The target was actinodefensin-associated protein B from Actinomycetes, possibly a single domain of it: MTGGPVSRPAGSPLRLAPHVTYTSLPHGGGVLVNGVTLEVAECGEYHSRIIDRLLVRGMPDPQDIPAARAVCEELIHGGWLTVSLPDL

The starting binder was a nanobody, numbered here sequentially along its chain: QVQLVETGGGLVQAGGSLRLSCAASGNILRGYTLGWYRQAPGKQRELVAAINIFGEIKYADSVQGRFTISRDNAKNAVYLQMNSLTPEDTAVYFCNALRRILFGPGGTYDYWGQGTQVTVSS

A model of the two together, with the target as the first chain:
């Protein structure tokens, strides 16, 4: 994935990219897996909660916590999340 | 820090079998995606087999059905059973251990062994 979400409005729906799964770990945190490449990426509990928030609320707004935008951008750039098609 | 050491390479006739082993220092393989890669002279290094922390496995099309990757948590090791070998399997085989931690003081932990030569003669 090479594009950024710069022109996407806050609240735009986010979802896991094709073939990506997200699994909670027993002691906190989460793991993202690409089912095609078998790439595995983990994060701690703090960032796992941010991922949960993004999947529920969509693209973060400017008034959200600064970490939410950074996490969103990193996960979209890394091919873990994608923005759903716009609902007009 | 992780050091990976491959063993089990050698010369084998076509149709034969070899079992490669990769032992890790530091008792850490449980948290890593483990893989075997190979590189023949003049070619790019290619994935042969990988197994992730959930036990999901991927094989290159060229080895599917002939090679089996497995891991042994008690021995902190990963293996590649290679059956029905052909001269096209001749290469240096490398063990890889990969763990990616996103955000914060995370990072990508990507360790490679030195490689072991596998030569398959006609």
């Amino acid at each position: 994935m090479t594009g950024g979400p710069v022109s996407r409005p806050a609240g735009s729906p986010l979802r896991l990219a094709p073939h990506v799964t997200y699994t909670s770990l027993p002691h906190g945190g989460g793991v993202l897996v690409n089912g095609v490449t078998l790439e595995v990426a983990e994060c701690g509990e703090y960032h796992s909660r941010i991922i949960d928030r993004l999947l529920v609320r969509g693209m973060p707004d400017p008034q959200d916590i600064p970490a939410a935008r950074a996490v969103c951008e990193e996960l979209i750039h890394g091919g873990w999340l994608t923005v759903s098609l716009p609902d007009l | 820090q992780v050091q990976l050491v491959e063993t089990g390479g050698g010369l084998v006739q076509a149709g034969g079998s070899l079992r490669l082993s990769c032992a890790a220092s530091g008792n850490i393989l449980r948290g890593y995606t483990l893989g075997w890669y190979r590189q023949a002279p003049g070619k790019q290094r290619e994935l042969v087999a990988a197994i992730n922390i959930f036990g999901e496995i991927k094989y290159a099309d060229s080895v599917q059905g002939r090679f089996t990757i497995s891991r042994d948590n008690a021995k902190n090791a990963v293996y590649l059973q290679m059956n029905s070998l052909t001269p096209e399997d001749t290469a240096v085989y490398f063990c890889n251990a990969l763990r990616r931690i996103l955000f914060g003081p995370g990072g990508t932990y990507d360790y490679w062994g030195q490689g072991t030569q596998v030569t398959v003669s006609s």

All structures were modeled, and every effect on binding is a prediction drawn from them, not a measurement.

The first variant, R99S, replaced a CDR3 arginine that lay against target E42 and formed a salt bridge with it. Its predicted affinity was far lower than that of the starting design, which remained the incumbent. The variant could not be placed on the target with confidence. Serine is short and uncharged, so loss of the ion pair was a likely cause.

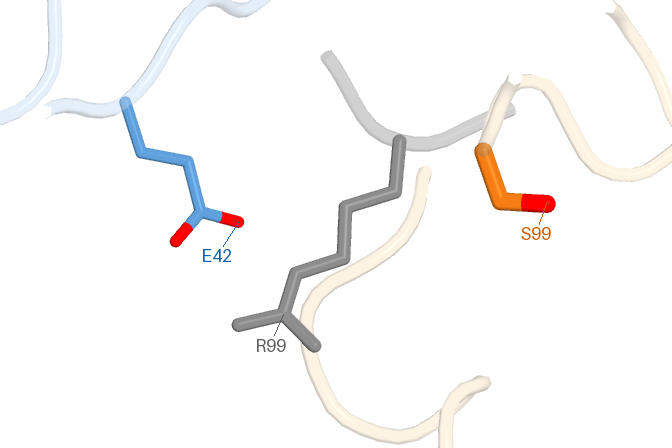
R99S beside target E42, with the variant laid onto the earlier design's pose; the old side chain is gray, the new one orange and the target blue. The close-ups each come from a single predicted structure, whose polar contacts are dashed; the discussion ignores those that don't recur across predictions.

R100Y altered the next CDR3 residue, which formed a salt bridge with target E39, touched A41 and made a backbone hydrogen bond to E42. Much worse binding was predicted, and the mutation was dropped. No reliable binding geometry emerged. Tyrosine gave up the charge, and its rigid ring may have fitted poorly beside the target strand.

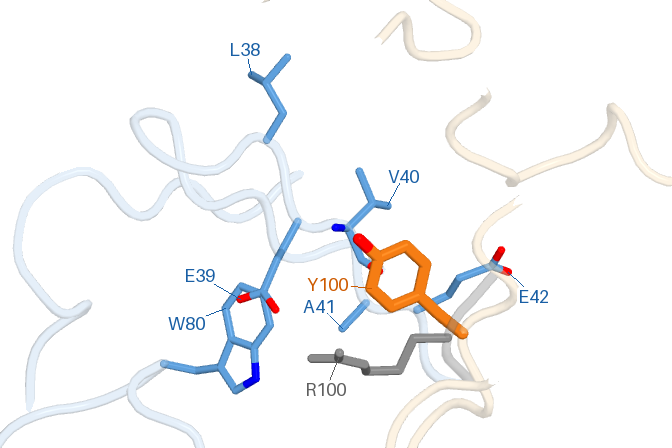
R100Y laid onto the earlier design's pose, with target L38, E39, V40, A41, E42 and W80.

In CDR2, E56W replaced a glutamate that only grazed target V33 and L38. Following this mutation, the binder was expected to bind about as strongly as before, and the incumbent stood. Tryptophan rested against target V33, G35 and L38, but covering more of this nonpolar patch brought no evident gain.

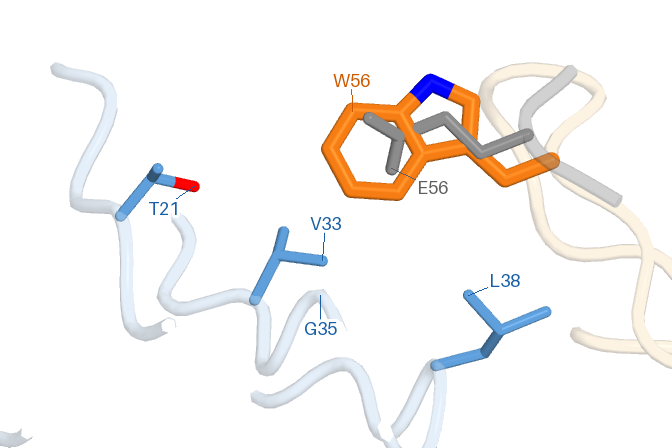
E56W with target T21, V33, G35 and L38.

F54W enlarged a CDR2 ring that sat on target V31 and V33. The binder bearing it was predicted to engage the target less tightly than the incumbent and was set aside. Tryptophan kept V31 and reached target L25 but left V33, while binder N52 lost contact with target V40. The larger ring apparently could not settle where phenylalanine had.

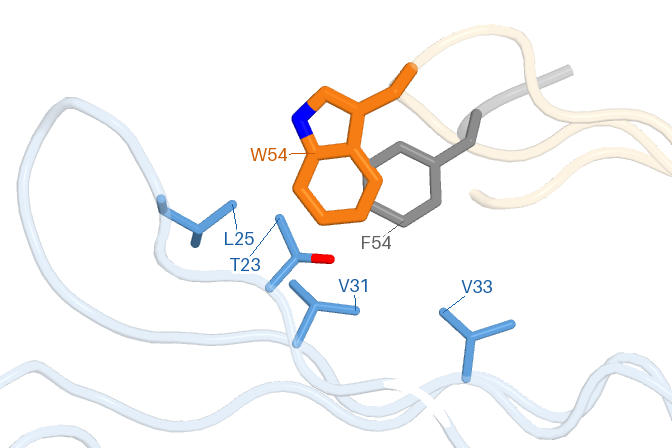
F54W with target T23, L25, V31 and V33.

G104K added a side chain to a CDR3 glycine that brushed target H47. The variant had higher predicted affinity and became the incumbent. Lysine made no lasting contact with the target, so the contacts did not explain the gain. Replacing a glycine may have restricted the loop's flexibility.

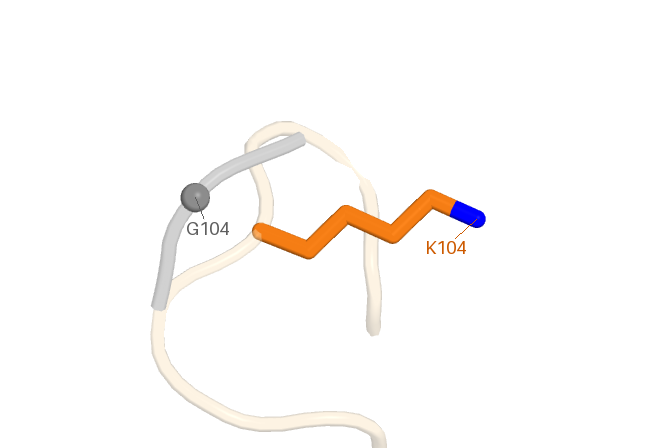
G104K, with no target residue close enough to be drawn.

The next variant combined G31L/I53R/I101V/K104E. In the incumbent, G31 of CDR1 and I101 of CDR3 only skimmed target E42, I53 of CDR2 skimmed target V40, and K104 had no regular partner. Better binding was predicted, and all four mutations were carried forward. R53 formed a salt bridge with target E42 and V101 nestled against the same residue, while L31 remained marginal and E104 stayed free. The added ion pair was a plausible contributor, although no mutation was tested alone. Position 104 evidently did not require a positive charge.

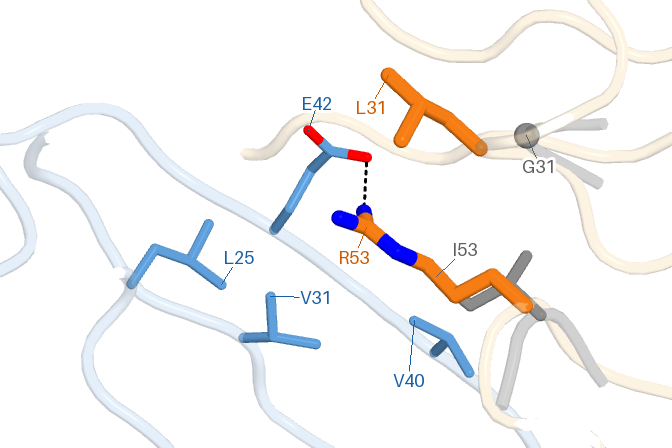
I53R and G31L with target L25, V31, V40 and E42.

F103L changed the CDR3 residue that lay among target C43 and the helical residues H47, V71, E74 and L75. Following this mutation, the binder was expected to bind more weakly, and phenylalanine was retained. Leucine still met H47, V71 and E74 but no longer reached C43 or L75. It was probably too small to fill the site as the ring had.

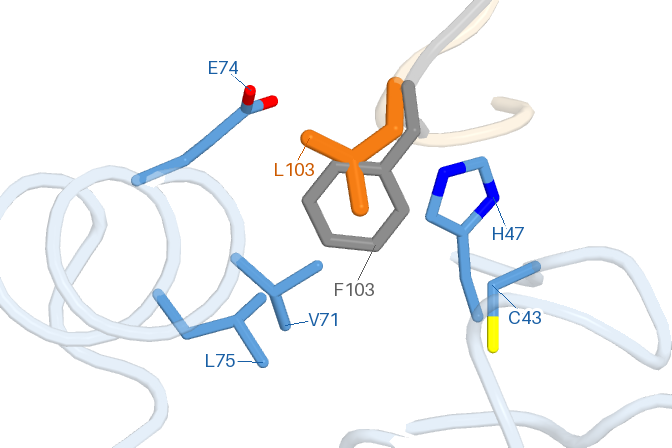
F103L with target C43, H47, V71, E74 and L75.

F103Y added a hydroxyl to the same ring, between target C43 and the helices. This binder was predicted to engage the target far less tightly than the incumbent, which stayed in place. Tyrosine left the helices and lay against target E42, C43 and G44. Elsewhere, binder T33 gained packing and a backbone hydrogen bond with target L38, and binder R100 paired with target E39, without making up the loss. The largely nonpolar site probably accommodated the hydroxyl poorly.

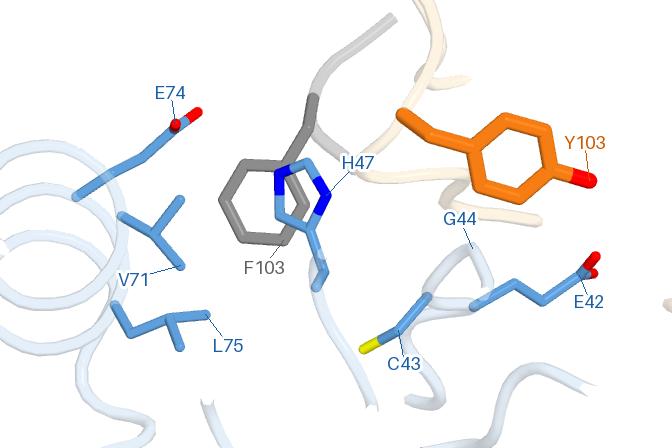
F103Y with target E42, C43, G44, H47, V71, E74 and L75.

E56M returned to the CDR2 glutamate, which now rested on target L38. Predicted affinity was higher, and the variant became the incumbent. Methionine covered target V33, G35 and L38, putting a flexible, uncharged chain on a nonpolar surface. Tryptophan had reached the same residues without benefit in an earlier background, so the quality of the fit may have mattered more than the contacts themselves.

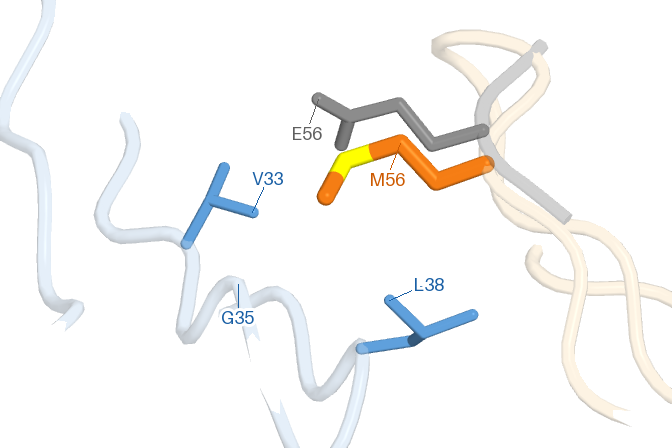
E56M with target V33, G35 and L38.

F54I removed the CDR2 ring, which by then spanned target V31, V33 and V40. The model pointed to worse binding, and the mutation was not kept. Isoleucine touched only V33, and binder M56 lost its hold on that residue, although binder R53 gained contact with target V40. Together with F54W, this suggested that the valine patch favored the size and shape of phenylalanine.

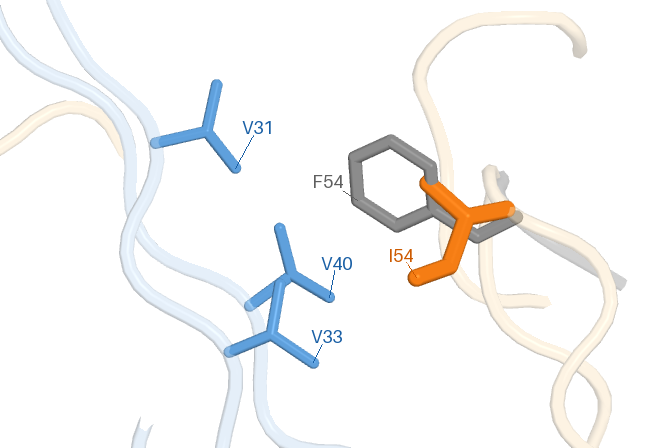
F54I with target V31, V33 and V40.

G55R altered the neighboring CDR2 glycine, which had no consistent contact with the target. Following this mutation, the binder was expected to bind about as strongly as before, and the incumbent was unchanged. Arginine also found no partner, which probably left its charge with little to contribute.

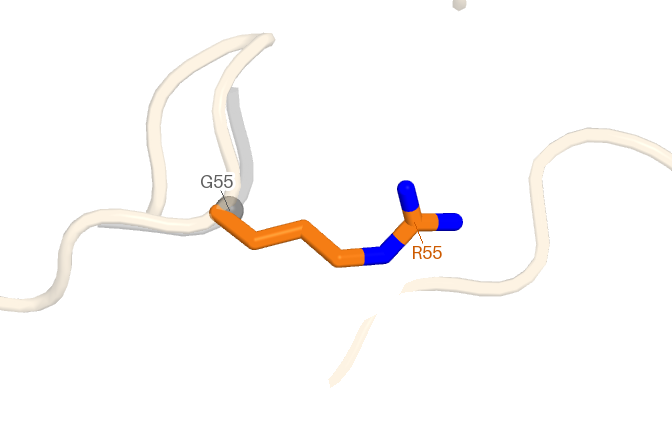
G55R, with no target residue near enough to be shown.

R100G removed a CDR3 side chain from a residue that now leaned on target A41 and made a backbone hydrogen bond to E42. The variant was predicted to engage the target less tightly than the incumbent and was discarded. The hydrogen bond survived, but the A41 contact did not. The arginine's aliphatic stem probably supplied useful packing even without the earlier E39 salt bridge, and glycine may also have loosened the loop.

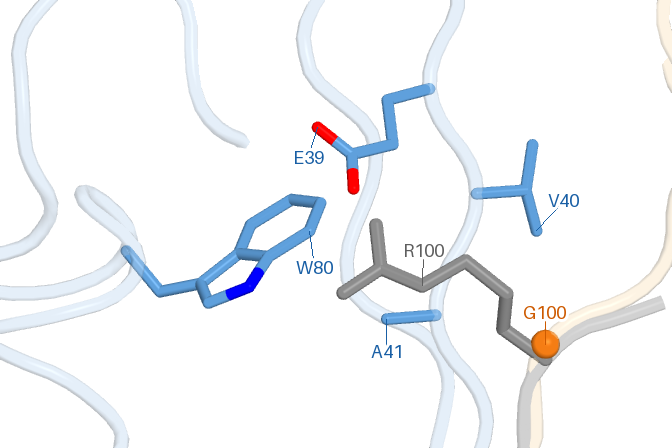
R100G with target E39, V40, A41 and W80.

I28T changed a CDR1 residue that had no stable contact with the target. Predicted affinity was similar to the incumbent's, and the mutation was not adopted. Threonine likewise stayed off the interface. Binder R99 lost its packing against target E42, with no apparent cost.

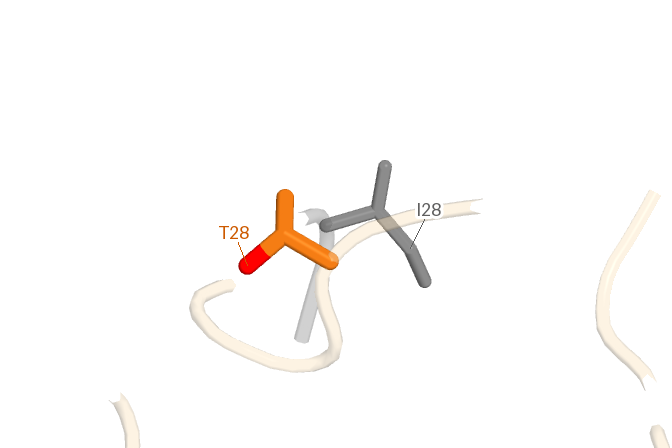
I28T, with no target residue within drawing range.

L31G/M56L/L98A/P105S touched all three loops. Binder L31 only grazed target E42, M56 covered target V33, G35 and L38, and the CDR3 residues L98 and P105 made no steady contact. Much worse binding was predicted, and the incumbent stood. L56 retained only L38, G31 remained marginal, and A98 and S105 stayed clear of the target. Reduced coverage at position 56 may have contributed, as may weaker support for the loops, but the effects could not be separated.

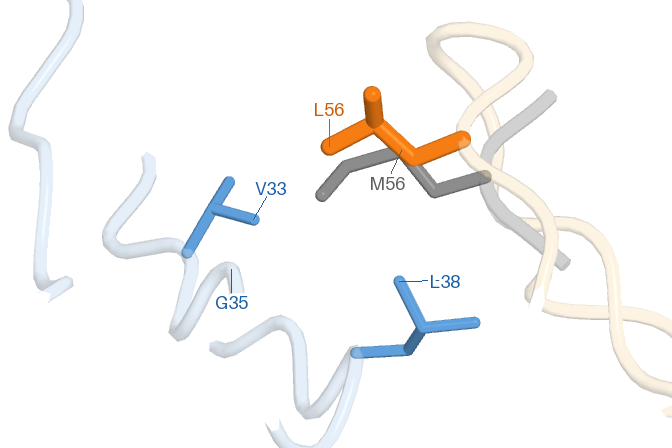
M56L with target V33, G35 and L38.

F103Y was then tried in the background containing M56, where phenylalanine still contacted target C43, H47, V71, E74 and L75. Following the mutation, the binder was expected to bind far more weakly, and it was again rejected. Tyrosine once more shifted to target E42, C43 and G44. Binder N52 gained contact with target L38, while M56 lost target G35 and R99 lost its packing on target E42. The repeated displacement supported a poor match between the hydroxyl and the helical site.

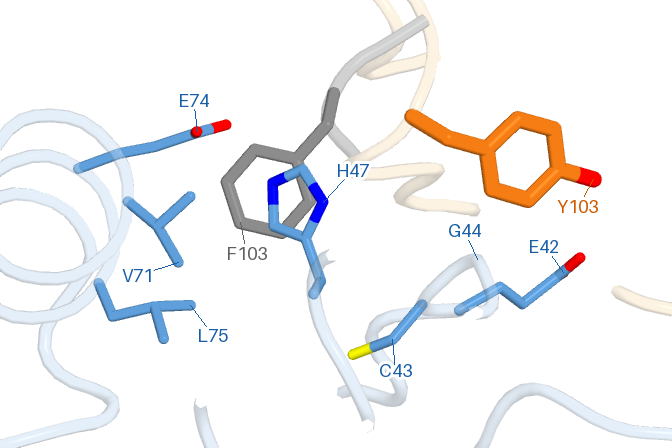
F103Y in this background, with target E42, C43, G44, H47, V71, E74 and L75.

I57R/R100S/L102I/F103Y combined one CDR2 mutation with three in CDR3. Binder I57 brushed target L38, R100 and L102 each touched target A41 and made backbone hydrogen bonds to E42, and F103 occupied its site against the helices. This binder was predicted to engage the target far less tightly than the incumbent and was not kept.

Both backbone bonds persisted, R57 remained peripheral and I102 added target C43, but S100 lost target A41 and binder M56 lost target V33. Here tyrosine stayed by target H47 and V71 and hydrogen-bonded to E74, while giving up C43 and L75. No single cause could be assigned, although F103Y and removal of the R100 side chain had each been unfavorable alone.

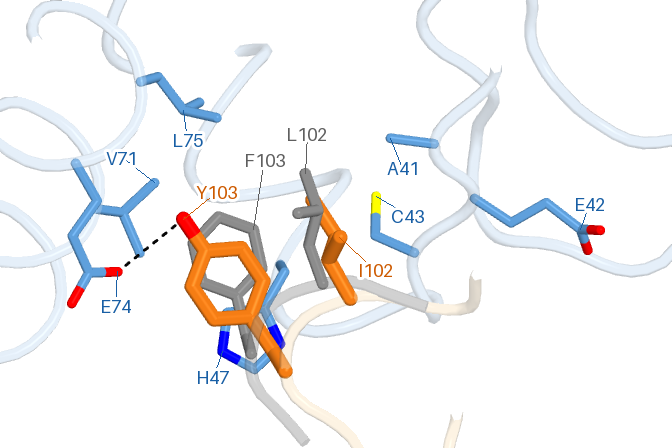
F103Y and L102I with target A41, E42, C43, H47, V71, E74 and L75.

The best design overall was the incumbent established by E56M, which carried G31L/I53R/E56M/I101V/G104E relative to the start. It was predicted to bind far better than the starting nanobody, with moderate confidence in the modeled interface.

Its sequence was: QVQLVETGGGLVQAGGSLRLSCAASGNILRLYTLGWYRQAPGKQRELVAAINRFGMIKYADSVQGRFTISRDNAKNAVYLQMNSLTPEDTAVYFCNALRRVLFEPGGTYDYWGQGTQVTVSS

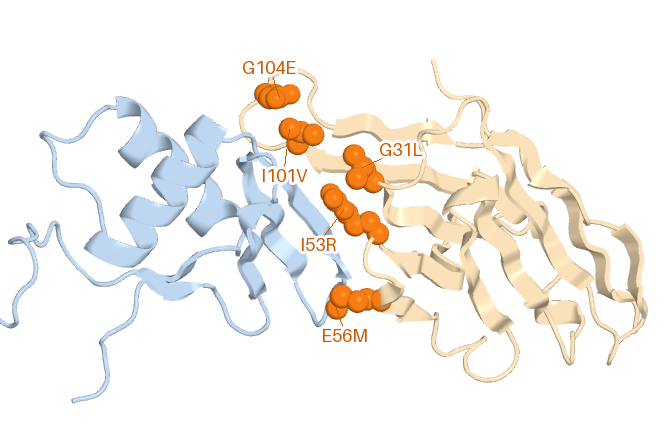
The whole final complex, with the target pale blue, the binder pale orange and the side chains that differ from the start as orange spheres.

The predictions favored a binder that centered on target E42 and covered the nonpolar surfaces on either side. Binder R99 and R53 supplied positive partners for E42, and V101 lay against it. Binder R100 and L102 bonded to its backbone while their side chains covered target A41. On one side, binder position 103 called for phenylalanine against target C43, H47, V71, E74 and L75. On the other, phenylalanine at 54 suited target V31, V33 and V40, and flexible methionine at 56 suited V33, G35 and L38, with binder N52 and K58 adding contacts to target V40 and L38, respectively.

The models argued against serine at binder position 99, tyrosine or glycine at 100, leucine or especially tyrosine at 103, and tryptophan or isoleucine at 54. The mutations tried away from the interface at 28 and 55 made little difference, whereas replacing glycine at 104 was favored despite the lack of a contact. Throughout, a well-matched side chain appeared to matter more than a larger one or an extra polar bond.